Substitutions in a helical minibinder against an acyl carrier protein

The site on this Streptosporangiaceae acyl carrier protein posed a mixed chemical problem: exposed phenylalanine and leucine side chains lay among aspartates and glutamates. A binder had to cover the nonpolar surface while accommodating the charges around it. All structures and outcomes below came from computer models, and experiments might show otherwise.

Target sequence: MAEARPTKEDIRREVLEYLAEFTRTPQVLDAPHDVLLSDCGLDSFATFEFVLGLEPRFGIVIDDKHFNARLLRSVDGVVEMVATVHGQAGSGPDRPEPRG

Starting binder, 76 residues: PNPSSEEKRAELIAKIREIILKLMEIAKGNPDLIELLREALEEAEKTDDVDELERYLKIAERLLKKFEKKKAKKKQ

The predicted pose of the binder on its target:
């Protein structure tokens, strides 16, 4: 299987699959892009737990600065957050510096 | 309301509140995260179900561990 950077479409698919698992609600797979997490059954605490579980699924580290109330209301917002964090992973201050 | 259940509920909410206050201190400078934490505390305070509150406490503890661990790494 070829190794490729995830597109937003790839990220969305994984997020929806995980959300369906997390909520035990297969209907989530058919939800529109802008579906609210609360409409999928996530309360405030479950949203935090859901976001924490994204780290191993995407191989990312989610910092406190990535918790954005506007983004964490919907699946589309979560996808945007993951895409942002994934793009930052290779330039984070805690990685070994490539000195050219 | 059963007095034993109400006592347990109050204890759990107090523990959740303590953790959320610690999280808010860590989140200083991030008003969006503080807003999410405040909403979570308000939700806990409205919750009658002790089992749900126990779940909330576990989630709050996991968040605190993560953010305290991240904060320690930043100092290095």
């Amino acid at each position: 299987m070829a190794e490729a950077r995830p597109t937003k479409e790839d990220i969305r698919r994984e997020v929806l699959e995980y959300l369906a698992e997390f909520t035990r609600t297969p209907q989530v797979l058919d939800a529109p892009h802008d579906v609210l997490l609360s409409d999928c059954g996530l309360d405030s605490f479950a949203t935090f737990e859901f976001v924490l579980g994204l780290e191993p699924r995407f191989g990312i580290v989610i910092d406190d600065k990535h918790f954005n109330a506007r983004l964490l209301r919907s699946v589309d917002g979560v996808v945007e957050m993951v895409a942002t964090v994934h793009g930052q992973a290779g330039s984070g201050p805690d990685r070994p510096e490539p000195r050219g | 309301p059963n007095p034993s259940s109400e006592e347990k509920r109050a204890e759990l909410i107090a523990k959740i509140r303590e953790i959320i206050l610690k999280l808010m201190e860590i989140a200083k400078g991030n008003p969006d995260l503080i807003e999410l934490l405040r909403e979570a505390l308000e939700e806990a305070e409205k919750t009658d179900d002790v089992d749900e509150l126990e779940r909330y406490l576990k989630i709050a503890e996991r968040l605190l561990k993560k953010f305290e661990k991240k904060k320690a790494k930043k100092k290095q």

The binder met the target mainly through its second and third helices. Each mutant was made from, and compared with, the best design at that point, called the parent. Target residues are labelled as such, and all others belong to the binder.

1. Asn30→Ser with Tyr56→Lys scored above the starting design and became the parent. In the loop before helix 2, Asn30 had hydrogen-bonded to the backbone of target Asp64; serine also bonded to that residue and nestled against it. In helix 3, Lys56 replaced the tyrosine's hydrogen bond to target Asp43 with a salt bridge while still touching target Phe45. Lysine plausibly suited a spot where an acid adjoined a ring, although either substitution could have supplied the gain.

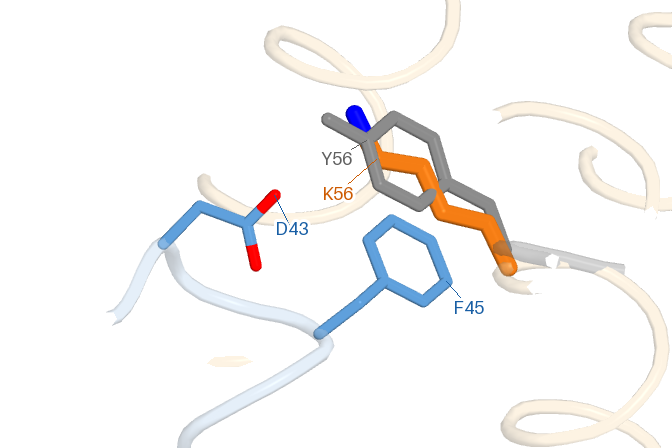
Tyr56→Lys beside target Asp43 and Phe45, with the old side chain in gray, the new one in orange and target residues in blue. The close-ups each come from a single predicted structure, whose polar contacts are dashed; a bond that most other predictions lack is treated as absent in the text.

2. The mutant carrying Leu36→Ile and Arg55→Lys scored below the parent. Leu36, in helix 2, had lain against target Phe48, Phe67 and Ala69, and isoleucine no longer reached target Phe67. In helix 3, the shorter Lys55 failed to keep the arginine's salt bridge to target Glu49. Both substitutions preserved chemical class, yet each apparently lacked the necessary shape or reach.

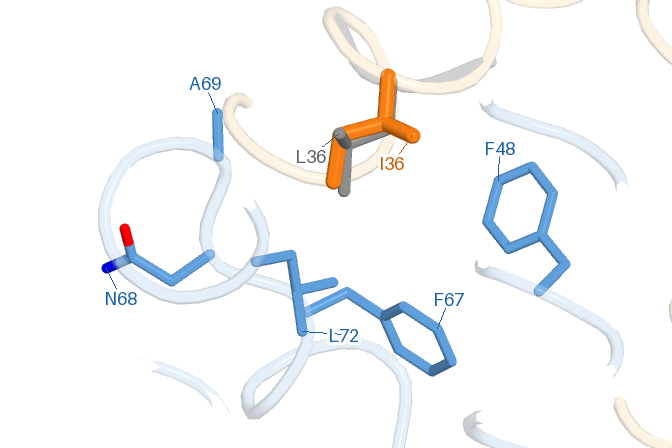
Leu36→Ile with target Phe48, Phe67, Ala69 and Leu72.

3. Glu39→Tyr and Lys66→Asn together scored about level with the parent, which was retained. Position 39, in helix 2, only grazed target Ser44 with either side chain. In helix 3, Asn66 stayed against target Leu52 but gave up the lysine's salt bridge to target Glu55 and its hydrogen bond to the backbone of target Ile62. Lys70, one turn along, took over both interactions, which may explain the unchanged outcome.

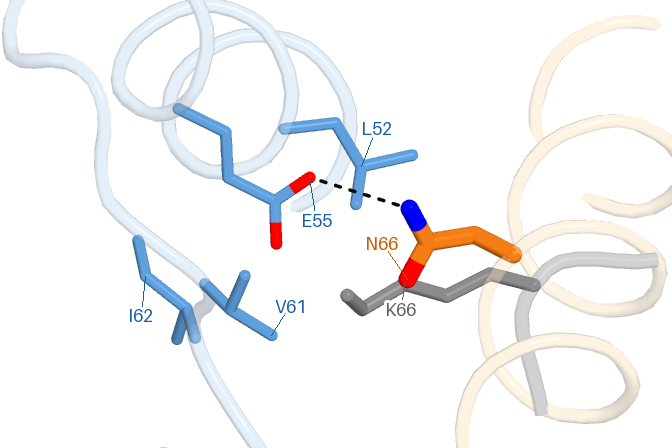
Lys66→Asn with target Leu52, Glu55, Val61 and Ile62.

4. With Lys22→Arg and Lys70→Leu, the mutant scored above the parent and replaced it. Position 22, in helix 1, had no lasting contact with the target in either form. Leu70 remained against target Asp63 without the former salt bridge, while Lys74 now paired with target Asp63 and Asp64. The gain may have come from nonpolar cover at position 70 combined with charge pairing farther along the helix.

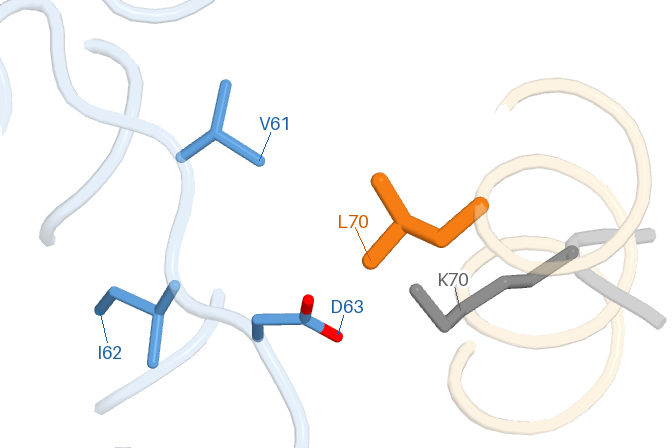
Lys70→Leu with target Val61, Ile62 and Asp63.

5. Combining Glu43→Ala with Leu63→Thr gave a mutant that scored far below the parent. Although close to the like charge of target Asp43, Glu43 in helix 2 had hydrogen-bonded to target Ser44 and its backbone and touched target Phe45. Alanine kept only the contact with the aspartate. In helix 3, Leu63 had covered target Phe48 and Leu52, whereas the small, polar threonine merely brushed the leucine. Any relief from charge repulsion was probably outweighed by these losses.

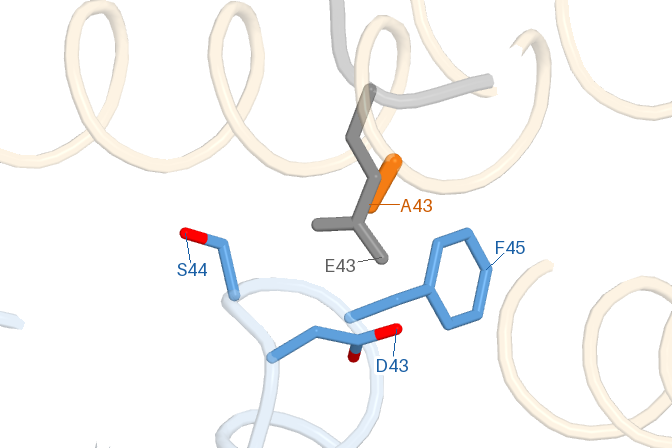
Glu43→Ala with target Asp43, Ser44 and Phe45.

6. Leu33→Ile, Glu43→Gln and Leu63→Phe jointly scored far below the parent. At the start of helix 2, Ile33 held target Phe67 but lost the leucine's contacts with target Phe48 and Asp64. Gln43, though similar in size to glutamate, did not reproduce the bonds to target Ser44. Phe63 kept the leucine's partners and added target Phe67, so the contacts pointed more toward positions 33 and 43 as the cause, without clearing the phenylalanine.

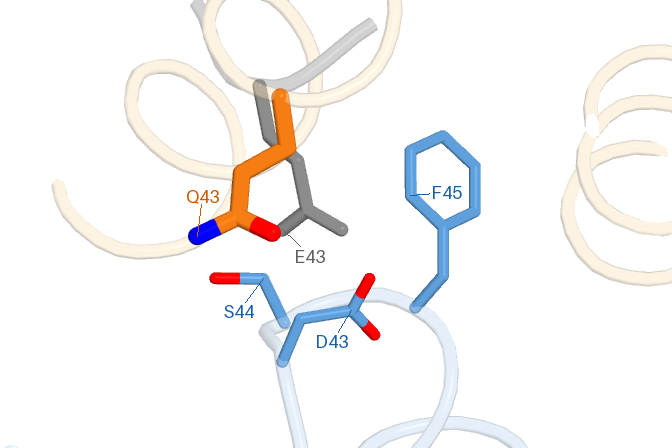
Glu43→Gln with target Asp43, Ser44 and Phe45.

7. The pair Leu37→Ile and Lys66→Asp scored far below the parent. In helix 2, Ile37 barely reached target Phe48, on which the leucine had rested. Asp66 lost the lysine's hold on target Leu52, Glu55 and Ile62 and placed a negative charge near that glutamate. Exchanging attraction for repulsion was a likely cost, and Ser30 also let go of target Asp64.

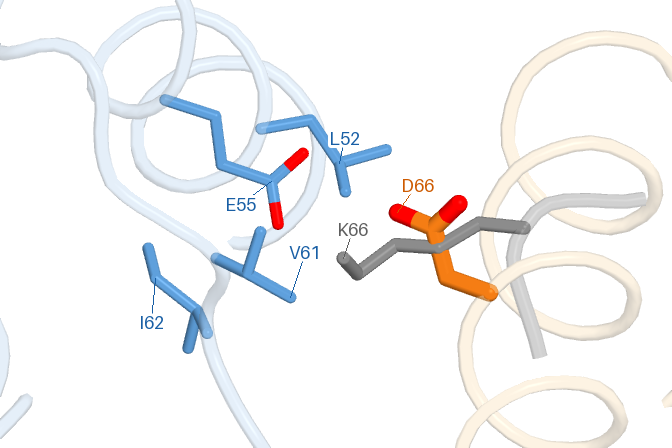
Lys66→Asp with target Leu52, Glu55, Val61 and Ile62.

8. Substituting Leu36→Phe and Leu37→Val left the mutant scoring far below the parent. Phe36 kept target Phe48 and Ala69 but traded target Phe67 for target Leu72, and Val37 still touched target Phe48. These modest contact changes did not account for the size of the drop. A rigid ring beside a short, branched residue may have fitted poorly, and valine also favors helices less than leucine does.

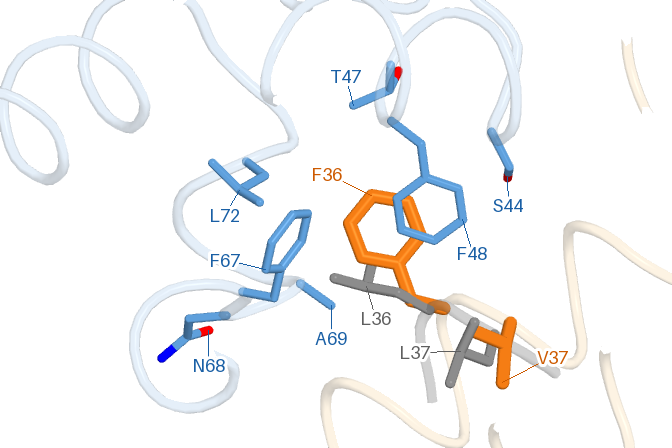
Leu36→Phe and Leu37→Val with target Phe48, Phe67, Ala69 and Leu72.

9. A mutant with Arg62→Pro, Lys66→Glu and Phe67→Leu, all in helix 3, scored far below the parent. Proline abolished the arginine's contacts with target Glu49 and Leu52 and, lacking a backbone NH, could have distorted the helix. Glu66 still touched target Leu52 but faced target Glu55 with a like charge. Leu67 kept target Asp64 and Phe67 while losing target Asp63. Each substitution was a plausible liability.

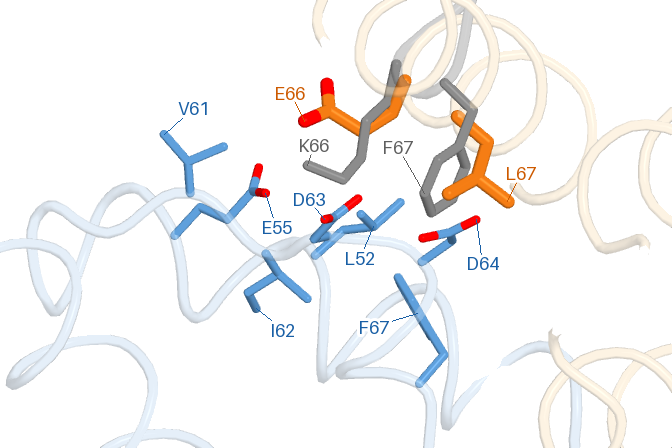
Lys66→Glu and Phe67→Leu with target Leu52, Glu55, Asp63, Asp64 and Phe67.

10. Ile16→Val with the reversion Ser30→Asn scored below the parent. In helix 1, the smaller Val16 still touched target Phe45. Asn30 resumed its backbone hydrogen bond to target Asp64 but lost the serine's close fit, and the binder's Phe67 slipped away from target Asp63. This was consistent with a preference for serine in the loop, though the valine might have contributed.

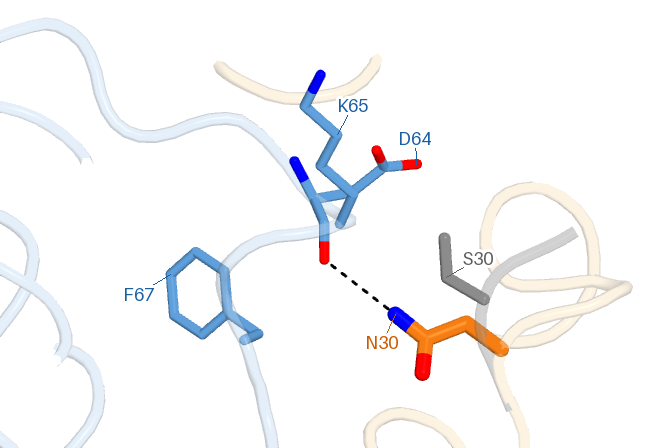
Ser30→Asn with target Asp64, Lys65 and Phe67.

11. Asp32→Glu, Lys56→Tyr and Arg62→Met produced a mutant scoring below the parent. The longer Glu32, at the start of helix 2, gained a salt bridge to target Arg70 but surrendered the aspartate's contact and backbone hydrogen bond with target Ala69. Tyr56 restored its hydrogen bond to target Asp43, where the lysine in this parent had touched only target Phe45. Met62 kept target Leu52 but could not pair with target Glu49. The new polar bonds seemingly did not offset these losses and the release of target Asp64 by Ser30.

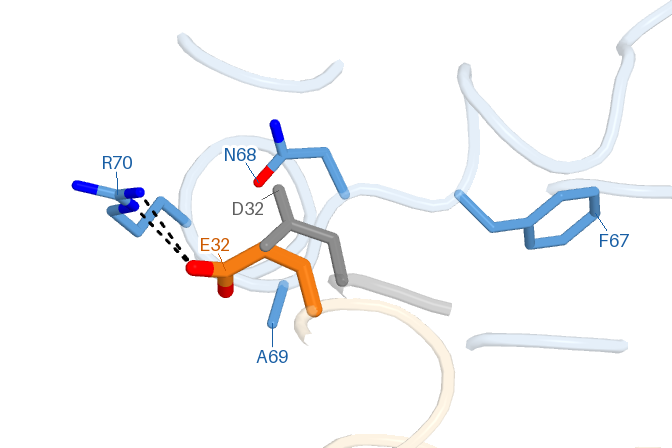
Asp32→Glu with target Asn68, Ala69 and Arg70.

12. The mutant bearing Glu39→Gln, Ala44→Phe and Arg62→Lys also scored below the parent. Glu39 had formed a salt bridge with target Arg73 in this parent, which neutral glutamine could not. Phe44, in helix 2, met target Phe45 as alanine had, with no new partner for its bulk. Lys62 lost target Glu49 and scarcely touched target Leu52, suggesting that positive charge alone could not replace arginine's reach.

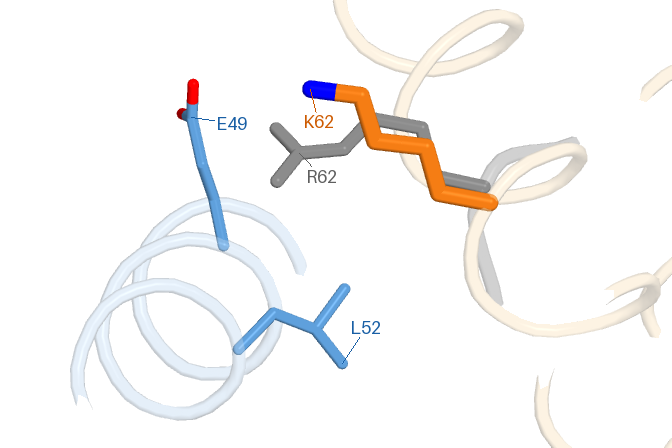
Arg62→Lys with target Glu49 and Leu52.

13. Ala44→His plus Lys56→Arg scored below the parent. Both positions stayed in contact with target Phe45, and Arg56 added a salt bridge to target Asp43. Elsewhere, Glu43 lost some contact with target Ser44, as did Ser30 with target Asp64. Larger side chains may have crowded this end of the interface, but the contacts gave no clear explanation.

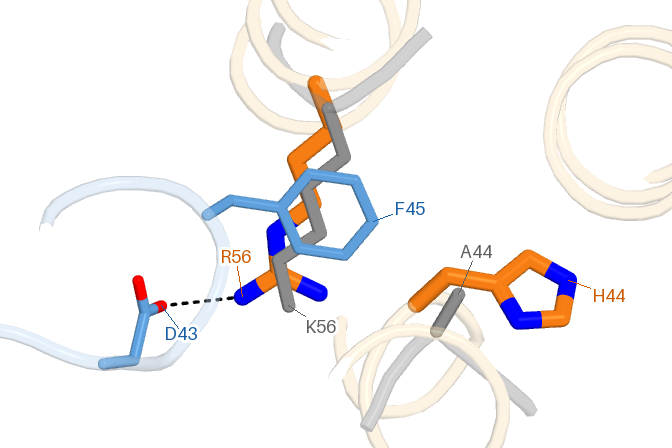
Lys56→Arg and Ala44→His with target Asp43 and Phe45.

14. When Leu33→Ala was combined with Lys66→Arg, the mutant scored below the parent. Ala33 lost target Phe48 and only skimmed target Asp64 and Phe67, probably leaving nonpolar surface poorly covered. Arg66 preserved the salt bridge to target Glu55, but neither the contact with target Leu52 nor the bond to the backbone of target Ile62. It thus reproduced only part of the lysine's role.

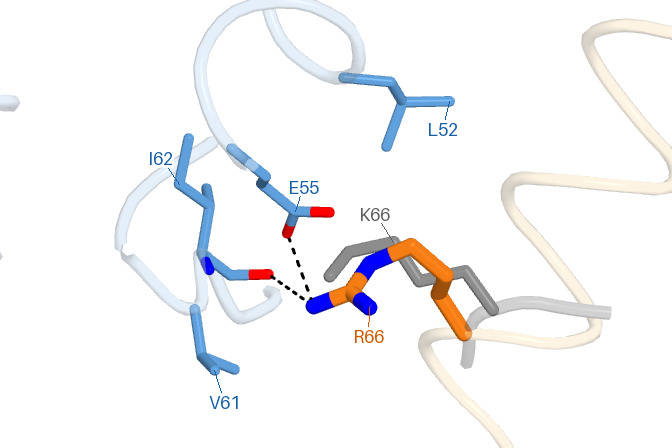
Lys66→Arg with target Leu52, Glu55, Val61 and Ile62.

15. Leu37→Phe together with Phe67→Tyr scored far below the parent. Phe37 still lay against target Phe48, and Tyr67 kept target Asp64 and Phe67 but lost target Asp63. Ser30 and Asp32 also detached from target Asp64 and Asn68, respectively. The added bulk may have displaced the loop and the start of helix 2, although the direct contacts hardly explained so large a fall.

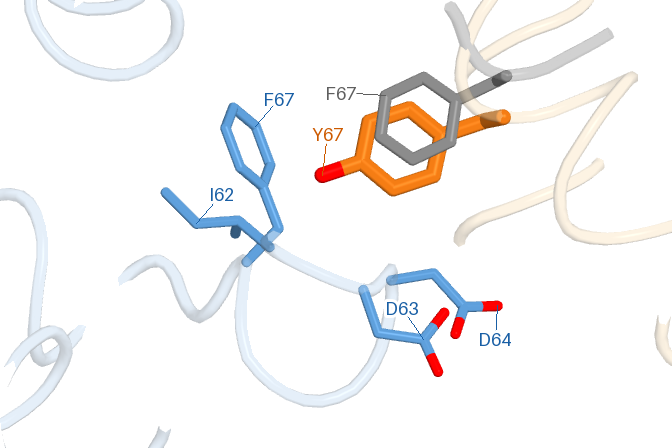
Phe67→Tyr with target Ile62, Asp63, Asp64 and Phe67.

16. The combination of Ser4→Ala, Lys58→Arg and Leu63→Tyr scored above the parent and was carried forward. Positions 4 and 58, in helices 1 and 3, made no persistent target contact before or after. Tyr63 retained target Phe48 and Leu52, reached target Phe67 and hydrogen-bonded to the backbone of target Phe48. A ring that filled this nonpolar patch and satisfied its own hydroxyl was the likeliest source of the gain, although it was not tested alone. The gain came despite the loss of Ile16's contact with target Phe45 and Ser30's hydrogen bond to target Asp64.

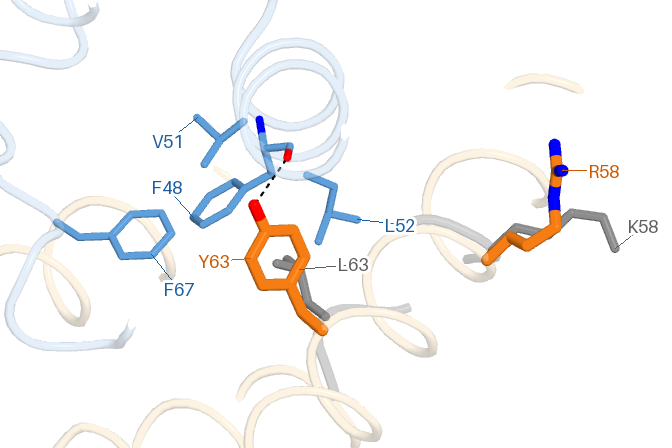
Leu63→Tyr and Lys58→Arg with target Phe48, Val51, Leu52 and Phe67.

17. Ala27→Met and Arg62→Met scored below the new parent. Met27, in helix 1, settled against target Asp64, which alanine had only grazed, and Ser30 regained its hydrogen bond there. Met62 touched target Leu52 just as the arginine had in this parent. The contacts did not explain the decline, though removing a positive charge near an acidic surface could have mattered.

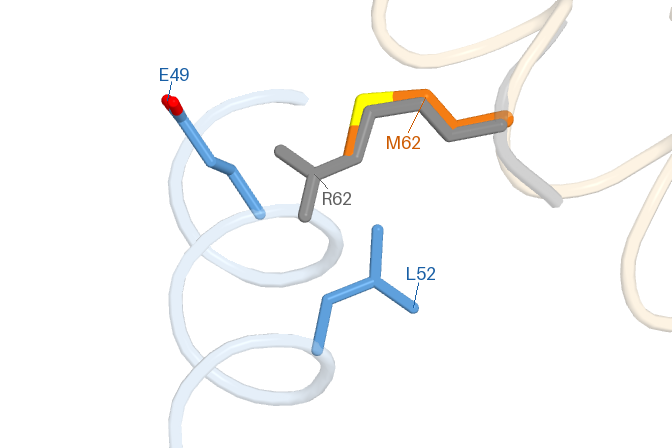
Arg62→Met with target Glu49 and Leu52.

18. Introducing Leu33→Tyr and Phe67→Tyr gave a mutant that scored below the parent. Tyr33 kept the leucine's partners, target Phe48, Asp64 and Phe67. Tyr67 gained a hydrogen bond to the backbone of target Asp64 but left the ring of target Phe67, and Leu70 lost target Asp63. The added hydroxyls may have cost more in nonpolar fit than the bond returned.

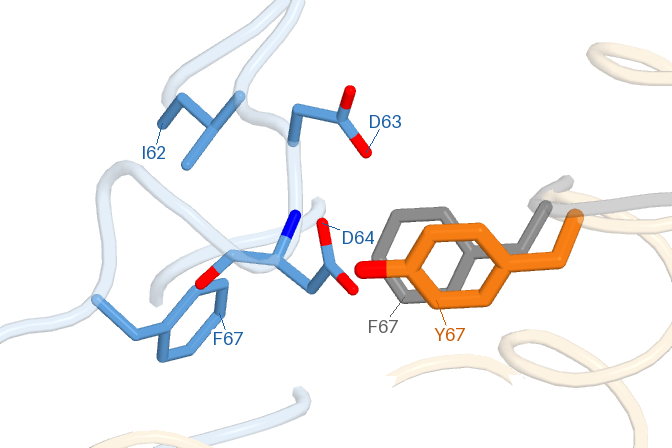
Phe67→Tyr with target Ile62, Asp63, Asp64 and Phe67.

19. Glu18→Ala, Ala27→Met and Glu39→Val together scored below the parent. Position 18, in helix 1, stayed clear of the target, and Met27 again leaned on target Asp64. Val39 forfeited the salt bridge to target Arg73 and only brushed target Ser44. That loss was a plausible cause, as was the methionine, which had now appeared twice in lower-scoring mutants.

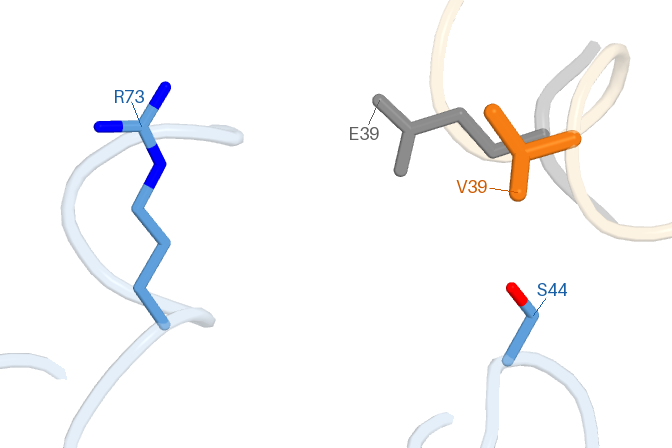
Glu39→Val with target Ser44 and Arg73.

Mutant 16 was the best design overall and scored far above the start. It carried Ser4→Ala, Lys22→Arg, Asn30→Ser, Tyr56→Lys, Lys58→Arg, Leu63→Tyr and Lys70→Leu, and its interface was predicted with confidence.

Final binder sequence: PNPASEEKRAELIAKIREIILRLMEIAKGSPDLIELLREALEEAEKTDDVDELERKLRIAERYLKKFEKLKAKKKQ

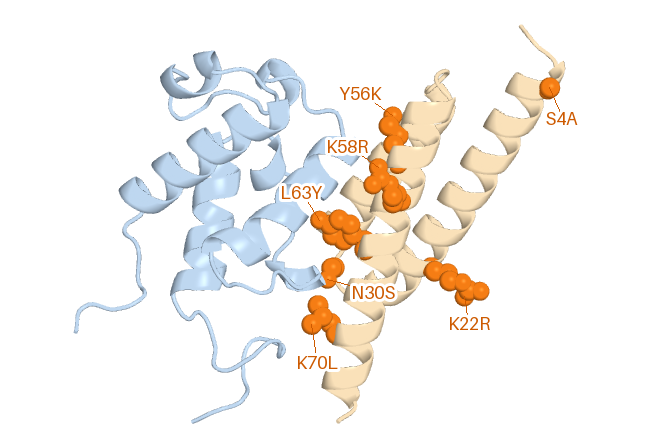
The final complex, with the target in pale blue, the binder in pale orange and side chains that differ from the start as orange spheres.

Because substitutions were made in groups, the preferences of individual positions remained inferences. The predictions favored a closely fitted nonpolar center, with Leu33, Leu36 and Leu37 around target Phe48, the binder's Phe67 against target Phe67, and Tyr63 spanning both rings and target Leu52 while bonding to the backbone. Target Phe45 was covered by the small Ala40 and Ala44, together with Ile59 and Lys56. Ser30 and Leu70 suited the edge near target Asp63 and Asp64.

Around this center, the predictions favored long, positive side chains along helix 3: Arg55 toward target Glu49, Arg62 over target Leu52, Lys66 toward target Glu55, and Lys74 toward target Asp63 and Asp64. Helix 2 did best with acids, namely Asp32 by target Asn68 and Ala69, Glu35 and Glu39 facing target Arg73, and Glu43 beside target Ser44 despite the neighboring aspartate. The predictions argued against shrinking, reshaping or enlarging the helix 2 leucines, adding bulk at position 44, replacing the binder's Phe67, placing an acid at position 66, or putting proline within helix 3.